Q: How does a small helical binder grip a surface that is mostly greasy but has charged and polar groups around its edges? That is the problem at this site on lipoprotein signal peptidase from a Gammaproteobacteria bacterium.

The target sequence is: MPVTEPRARLLPWLSIAGLVLVADQLSKWVVVQNLYLGERVDVFSFFGWVRWHNDGAAFSMLSGAGGRWFFVALAAGFGAFIIYELRRLPVNGRLMGWAYALILGGALGNGVDRLAHGYVVDFVLVHYQDWYFPAFNVADASLSAGAACWLWVLLQEYLQQRRARAA

The starting binder, 68 residues long, is: QLLHHILEPVHELRMAHAREKREDIRERLQAARASGSDEVDDIEREGAEFEDKFARQQIMAAGIAAAA

Predicted starting complex, target first:
């Protein structure tokens, strides 16, 4: 009788992604209700709230209406890919589970913005004197944290292979 | 922007690792075929599994960049 390898439960990871999505959308809603477009509220010498809309201008050919649906389609496809990967995740792959969940939550957060109004709301402004970090949001922070988890996993696998080759 | 600075150096490392793995697979496959070993199928499967994993990493990098 073959032993079925246990797969990670999908529900806990989707719950984490859902919490990220809720936190992201709620924070953006608060910003939209309290700040006008382009408003800046300084809190500390290095930190403030803003309301900026990112419509994909960094991808100059993709800005505007056509770019909106392109990014929505990419978010949907990428989300489906992550869910497929989560269904295949071994039980002992917890760091990879966190990577997938945080990336999924962030991707959906920005995807919902693009679907709903064609731009992503950015509202965290960090700077030191005249140097400014690009404004970001909860989805961006979650994507970054998830990417860091993912890259750490890749680094460990790479180092493990190098040790094996040297042996 | 932060994601971009993280993903680019890791991309080059992943490409170097892939070249090393492909070379290893190639050498082992040549040796197995030359000796008539029955390991050929196992080595080919290992190579295919690596390429599948590498493709999934490319999808992850591209998806993260697009989502940001």
């Amino acid at each position: 009788m073959p032993v079925t390898e246990p797969r990670a439960r999908l529900l806990p990871w989707l719950s984490i992604a859902g919490l990220v999505l809720v936190a992201d959308q709620l924070s953006k809603w608060v910003v939209v209700q309290n700040l006008y477009l382009g408003e800046r509220v300084d809190v500390f010498s290095f930190f403030g709230w803003v309301r900026w809309h990112n419509d994909g201008a960094a991808f100059s050919m993709l800005s505007g209406a056509g770019g909106r649906w392109f990014f929505v389609a990419l978010a949907a496809g990428f989300g489906a890919f992550i869910i497929y990967e989560l269904r295949r995740l071994p039980v002992n792959g917890r760091l990879m589970g966190w990577a997938y969940a945080l990336i999924l939550g962030g991707a959906l957060g920005n995807g919902v913005d693009r679907l709903a109004h064609g731009y992503v709301v950015d509202f965290v402004l960090v700077h030191y004197q005249d140097w400014y970090f690009p404004a970001f949001n909860v989805a961006d922070a979650s994507l970054s944290a998830g990417a860091a988890c993912w890259l750490w996993v890749l680094l460990q696998e790479y180092l493990q292979q190098r040790r094996a080759r040297a042996a | 922007q932060l994601l971009h600075h993280i993903l680019e150096p890791v991309h080059e490392l992943r490409m170097a690792h892939a070249r090393e793995k492909r070379e290893d697979i190639r050498e082992r496959l040549q040796a197995a075929r030359a000796s008539g070993s029955d390991e050929v199928d196992d080595i080919e499967r290992e190579g295919a599994e690596f390429e599948d994993k590498f493709a999934r990493q490319q999808i992850m990098a591209a998806g993260i960049a697009a989502a940001a």

A: It has to fit hydrophobic side chains together while finding partners for the polar groups it covers. This binder meets the site with two helices. Every structure and binding effect discussed here is inferred by computation, and none is measured. Each step mutates the baseline, meaning the best binder so far.

Q: What happens with L to F at position 3, R to L at 56 and Q to F at 57?

A: That variant comes out behind in the prediction. In helix 1, F3 trades target L143 and S144 for A147. In helix 2, L56 still lies against target F81 but cannot form arginine's salt bridge to E85, while F57 keeps target W150 and L154. Binder K53 also loses its bridge to target E157, so lost charge pairing may be the cost.

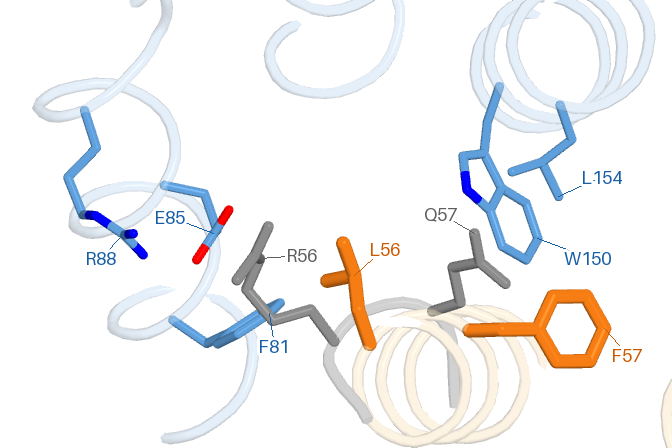
R to L at 56 and Q to F at 57, with old side chains gray, new ones orange, and target F81, E85, R88, W150 and L154 blue. Each close-up shows one of several predicted models, with close polar atoms joined by dashes; some don't hold up in repeat predictions, and the text doesn't count them.

Q: And K to H at position 21 with I to L at 64?

A: The prediction is about level, so the baseline stays. Either residue at 21 only grazes target Q161. L64 keeps target I103, A147 and W150 but lets go of F78, suggesting that this hydrophobic patch tolerates different branching.

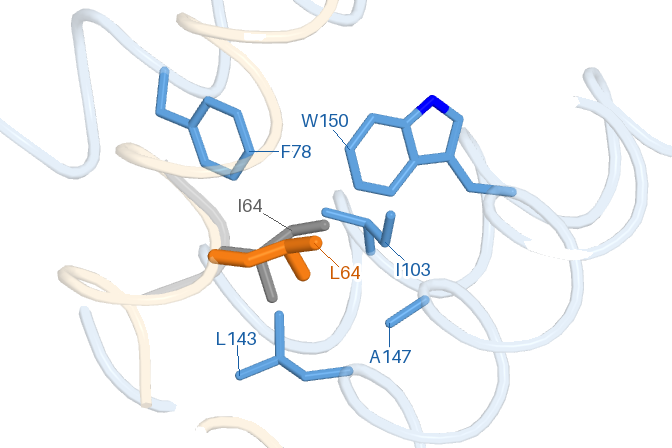
I to L at 64, among target F78, I103, A147 and W150.

Q: What about K to M at position 21 and A to L at 61?

A: They come out roughly even with the baseline and are not kept. Residue 21 goes from brushing target Q161 to brushing R165. L61 rests on target W150 just as alanine does, so its extra carbons find no new partner.

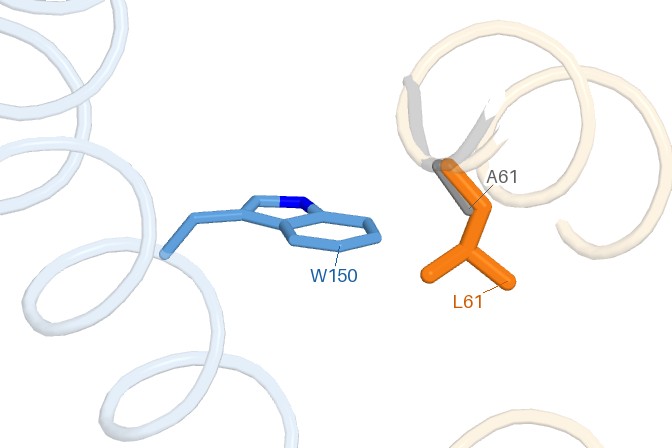
A to L at 61, beside target W150.

Q: How do R to Y at position 14 and I to F at 59 fare?

A: The prediction puts them behind. Y14 settles against target L154, which arginine hardly reaches, and F59 stays on target F81, but binder Q57 loses target W150. The rings may disturb the neighbouring fit, though the contacts offer no clear explanation.

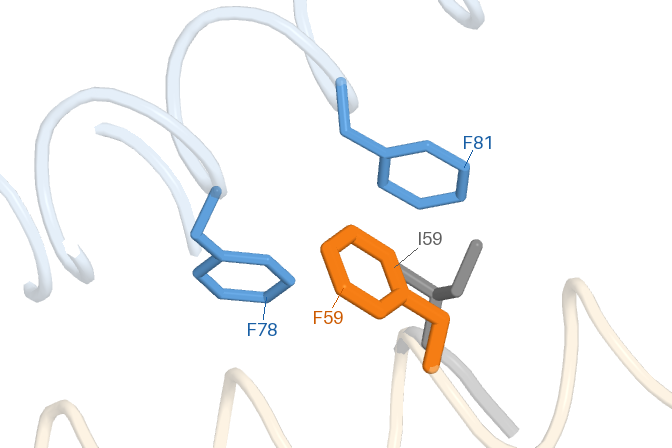
I to F at 59, near target F78 and F81.

Q: What comes of L to R at position 2, I to A at 6 and M to Y at 60?

A: Little changes in the predicted standing, and the start remains the baseline. R2 exchanges packing on target F133 for salt bridges to D122 and D140, while A6 gives up a faint touch on target L151. Y60 leaves target F78, keeps F81, Y100 and W150, reaches M96, and hydrogen bonds to E85 and Y100. These gains may be offset by lost packing, including binder I64 on target A147.

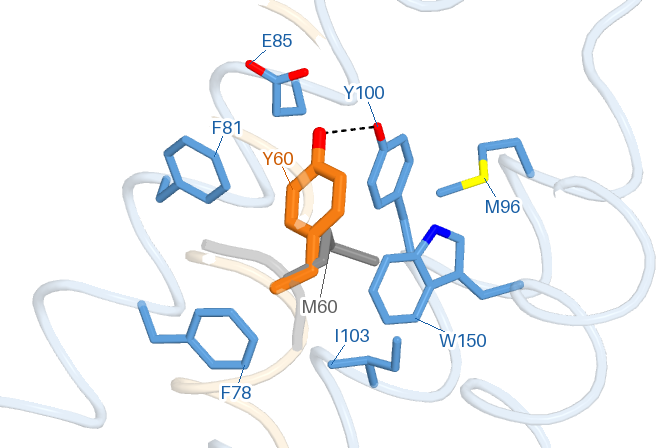
M to Y at 60, with target F78, F81, E85, M96, Y100 and W150.

Q: What about Q to S at position 1, L to I at 13 and Q to D at 57?

A: This set comes out ahead in the prediction, and all three mutations enter the baseline. Neither S1 nor I13 holds a steady target contact here; previously, Q1 just skims target P134. D57 gives up target L154 but stays against W150 and hydrogen bonds to it. A carboxylate suits tryptophan's ring NH, which could explain the gain, although the mutation is not tested alone.

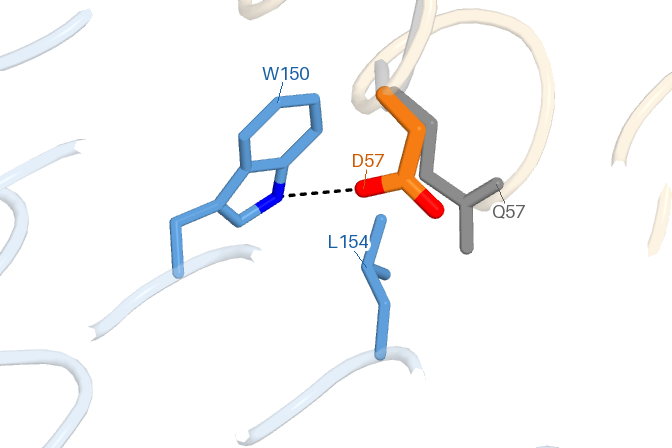
Q to D at 57, beside target W150 and L154.

Q: From there, what do H to I at position 17 and I to M at 64 do?

A: They move the design ahead in the prediction and are both carried forward. I17 keeps histidine's packing on target Y158, and the hydrogen bond to target Q161 now involves the backbone. M64 meets the same target residues as isoleucine: F78, I103, A147 and W150. Binder L2 and I6 gain packing on target S144, while binder L3 swaps its packing there for a backbone hydrogen bond. A greasier 17 and a more flexible 64 may seat the helices better.

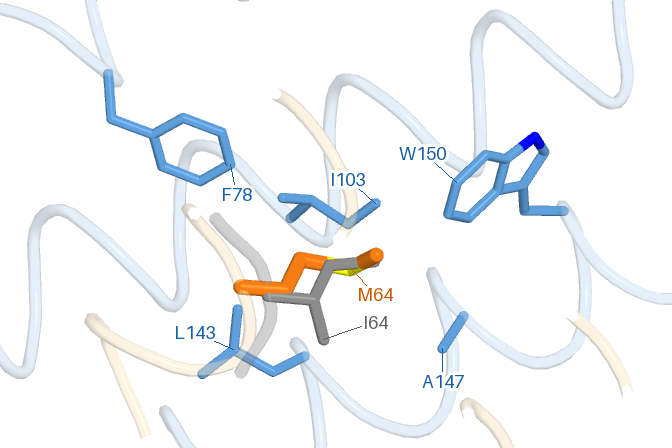
I to M at 64, among target F78, I103, A147 and W150.

Q: And A to L at position 16, D to Y at 57 and A to I at 66?

A: The result is neither ahead nor behind, so none is kept. L16 has less contact with target Y158 than alanine has. Y57 keeps target W150, adds M96 and L154, and hydrogen bonds to E157. I66 reaches target L74 and turns a light touch on R114 into a backbone hydrogen bond. Added contacts need not improve predicted binding.

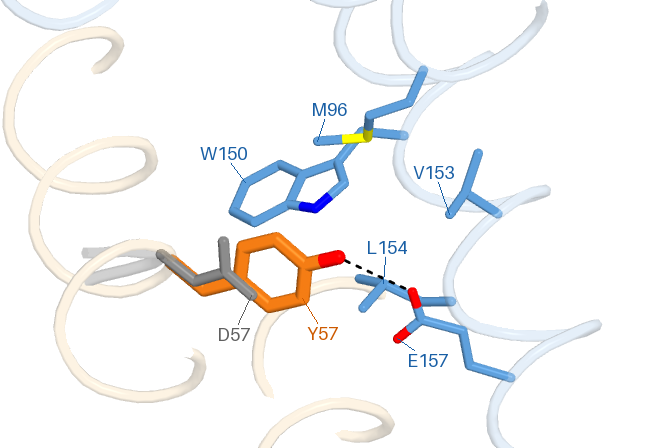
D to Y at 57, with target M96, W150, L154 and E157.

Q: How about I to V at position 6, R to F at 14 and I to R at 59?

A: This step comes out behind in the prediction. In this baseline, I6 spans target S144, A147, A148 and L151, whereas the shorter valine scarcely reaches L151. F14 retains target W150 and L154, and R59 retains target F81. Thinner packing at 6 and a charge on a greasy patch at 59 are both plausible costs.

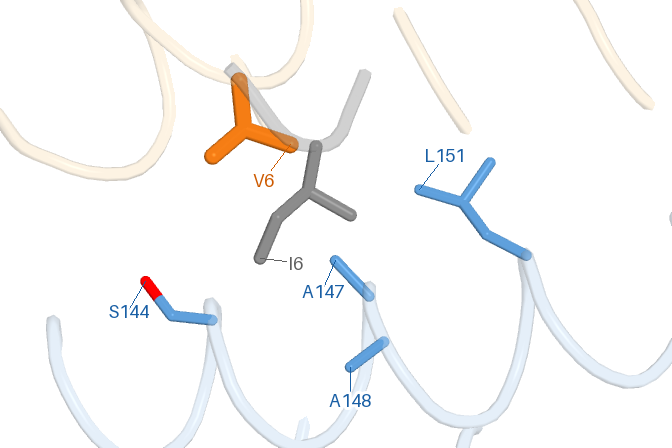
I to V at 6, facing target S144, A147, A148 and L151.

Q: What follows from D to E at position 57 and A to E at 67?

A: The prediction is close to a tie, leaving the baseline in place. E57 stays on target W150 but approaches the like charge of target E157. E67 keeps target A107 and L143 and forms a salt bridge to R114, replacing backbone hydrogen bonds to N110 and R114. Binder A68 loses its bond to target R114 too, so gains and losses may cancel.

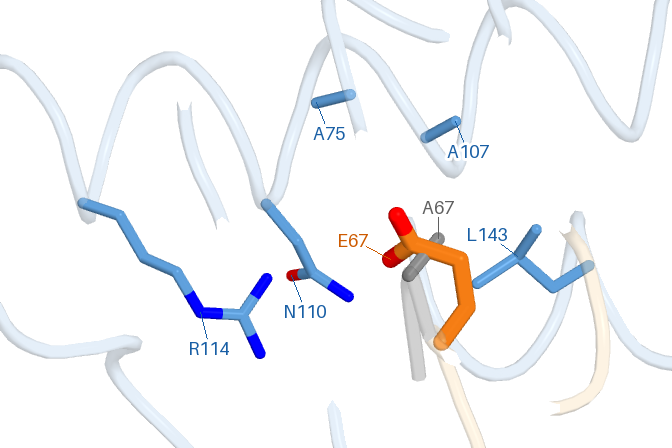
A to E at 67, with target A107, N110, R114 and L143.

Q: And A to V at position 16 with I to H at 17?

A: That pair falls behind in the prediction. V16 loses alanine's contact with target Y158; H17 keeps that ring but makes no hydrogen bond to target Q161. Farther along the helix, binder L2 and L3 lose their hold on target S144, hinting that changes here affect how all of helix 1 sits.

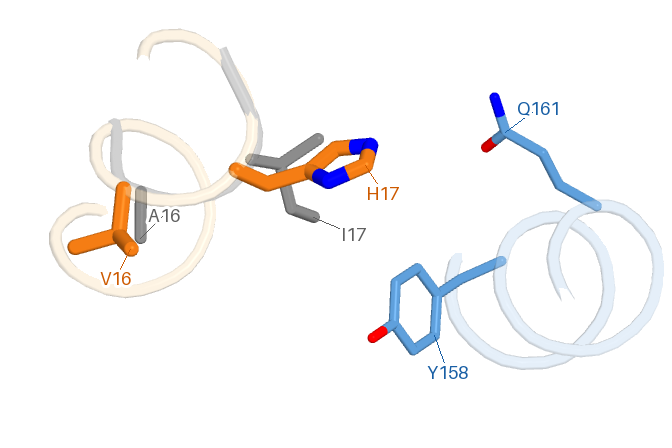
I to H at 17 and A to V at 16 near target Y158 and Q161, with the old binder laid onto the new pose.

Q: What about G to Y at position 63 and A to I at 67?

A: They come out about level and are not adopted. Where glycine only skims target F78, Y63 covers L74, G77, F78 and F81. I67 keeps target L143 and gains L74 and F78, but loses A107 and the backbone bonds to N110 and R114. Binder A61 and M64 come off target W150, so the bulk seems to relocate the packing.

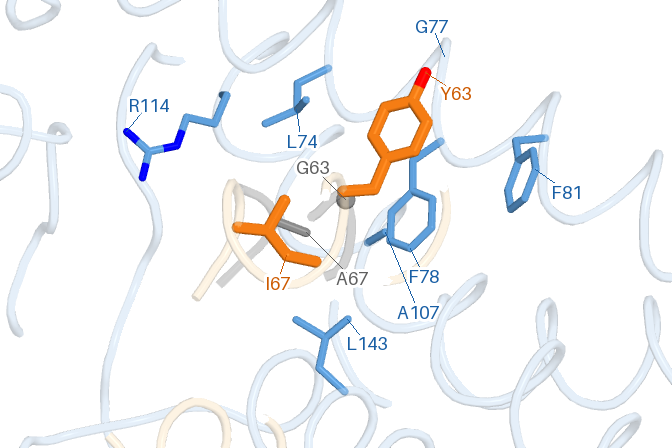
G to Y at 63 and A to I at 67, with target L74, F78, F81, A107 and L143.

Q: Where do L to M at position 2, R to L at 56 and D to V at 57 land?

A: Far behind in the prediction. M2 adds target F136 and D140 to F133 and S144, and V57 adds target L154 to W150. However, L56 forfeits the salt bridge to target E85, and binder I6 slips off target A147 and A148. Both variants carrying L56 trail, which suggests that the bridge matters, though each has other mutations.

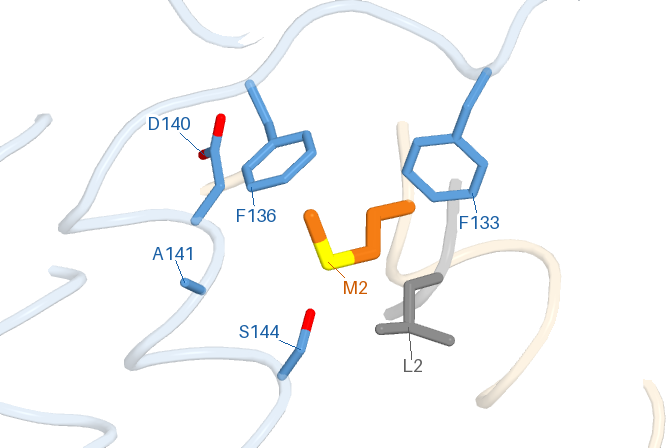
L to M at 2, near target F133, F136, D140 and S144.

Q: What happens with V to F at position 10 and A to K at 67?

A: The design comes out behind by a wide predicted margin. Valine fits against target W150, L151 and L154; phenylalanine keeps only L151, and binder I6 loses much of its packing, as though the ring props the helix away. K67 keeps target A107 and L143 but loses the backbone bonds to N110 and R114, and its positive charge may be unwelcome near that arginine.

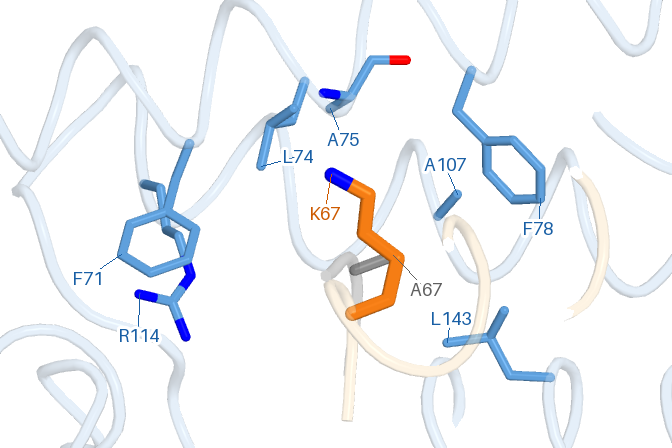
A to K at 67, with target F78, A107, R114 and L143.

Q: And L to R at position 3, I to S at 6 and A to L at 68?

A: The prediction places this variant behind. R3 and S6 lose all steady contact with the target stretch from L143 to L151, and the binder shifts. At the tail, L68 trades a backbone bond to target R114 for packing on D140 and L143. The polar replacements in helix 1 probably suit that largely greasy stretch poorly.

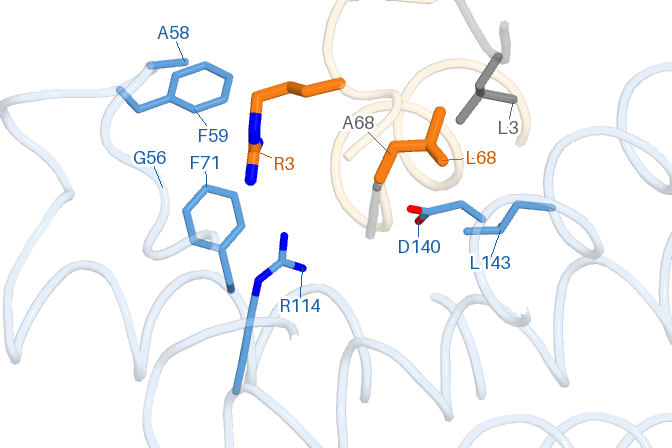
A to L at 68 and L to R at 3, with target F59, R114, D140 and L143.

Q: What about I to H at position 17 with I to R at 59?

A: Together they come out far behind in the prediction. H17 still meets target Y158 and hydrogen bonds to Q161, and R59 still lies on target F81, so the local contacts explain little. Binder I6, however, loses target S144, A147 and A148, which may reflect a poorer overall fit.

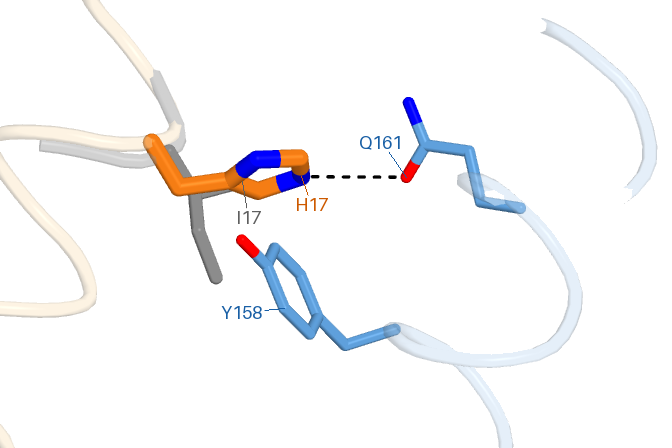
I to H at 17 beside target Y158 and Q161, with the old binder laid onto the new pose.

Q: How do E to N at position 20 and D to N at 52 compare?

A: They are about even in the prediction, and the baseline stands. N20 keeps a hydrogen bond to target Q161 but loses those to Y158 and R165, along with the salt bridge to R162. N52 drops a marginal contact with target R88. A new bridge from binder E23 to target R165 may compensate.

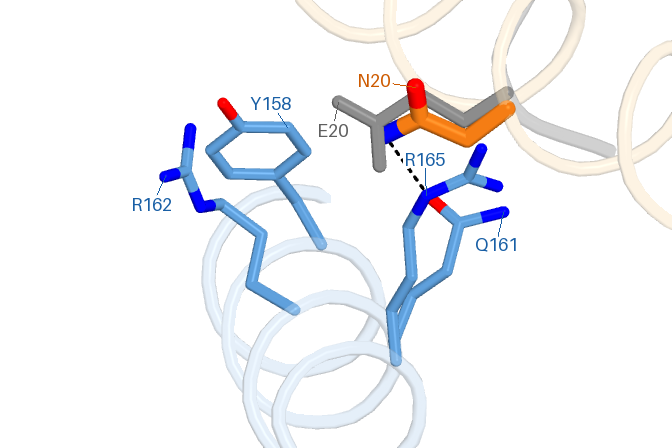
E to N at 20, with target Y158, Q161, R162 and R165.

Q: Which design is best overall?

A: The one carrying S1, I13, I17, D57 and M64. It comes out far ahead of the start in the prediction, with a confidently modelled interface.

Its sequence is: SLLHHILEPVHEIRMAIAREKREDIRERLQAARASGSDEVDDIEREGAEFEDKFARDQIMAAGMAAAA

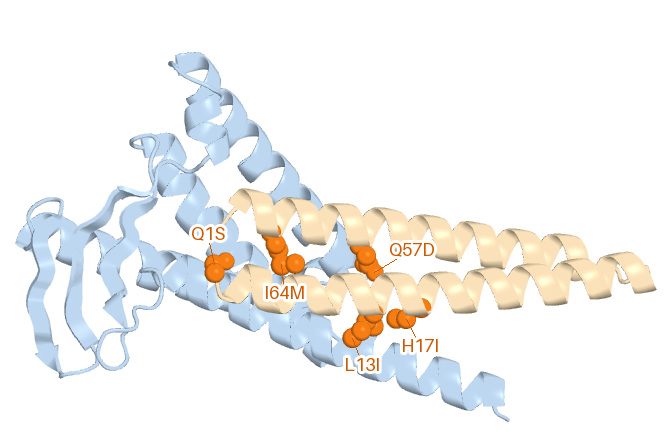
The whole final complex, with the target pale blue, the binder pale orange, and side chains that differ from the start as orange spheres.

Q: So what does this target want from a binder?

A: In helix 1, the predictions favor aliphatic side chains: L3, I6 and V10 along the target helix from L143 to L154, then small A16 and hydrophobic I17 against target Y158. In helix 2, they favor I59 on target F81, flexible M60 and M64 between target F78 and W150, and R56 paired with target E85. Binder D57 sits on target W150, and variants with glutamate or tyrosine there hold level. Binder A67 allows backbone bonds to target N110 and R114, while the charge at binder position 20 appears dispensable.

The predictions disfavor variants with polar residues at both 3 and 6, aromatic rings at 3, 10, 14 or 59, histidine at 17, leucine at 56, or positive charge at 59 or 67. Because the mutations come in groups, each of these preferences is an inference.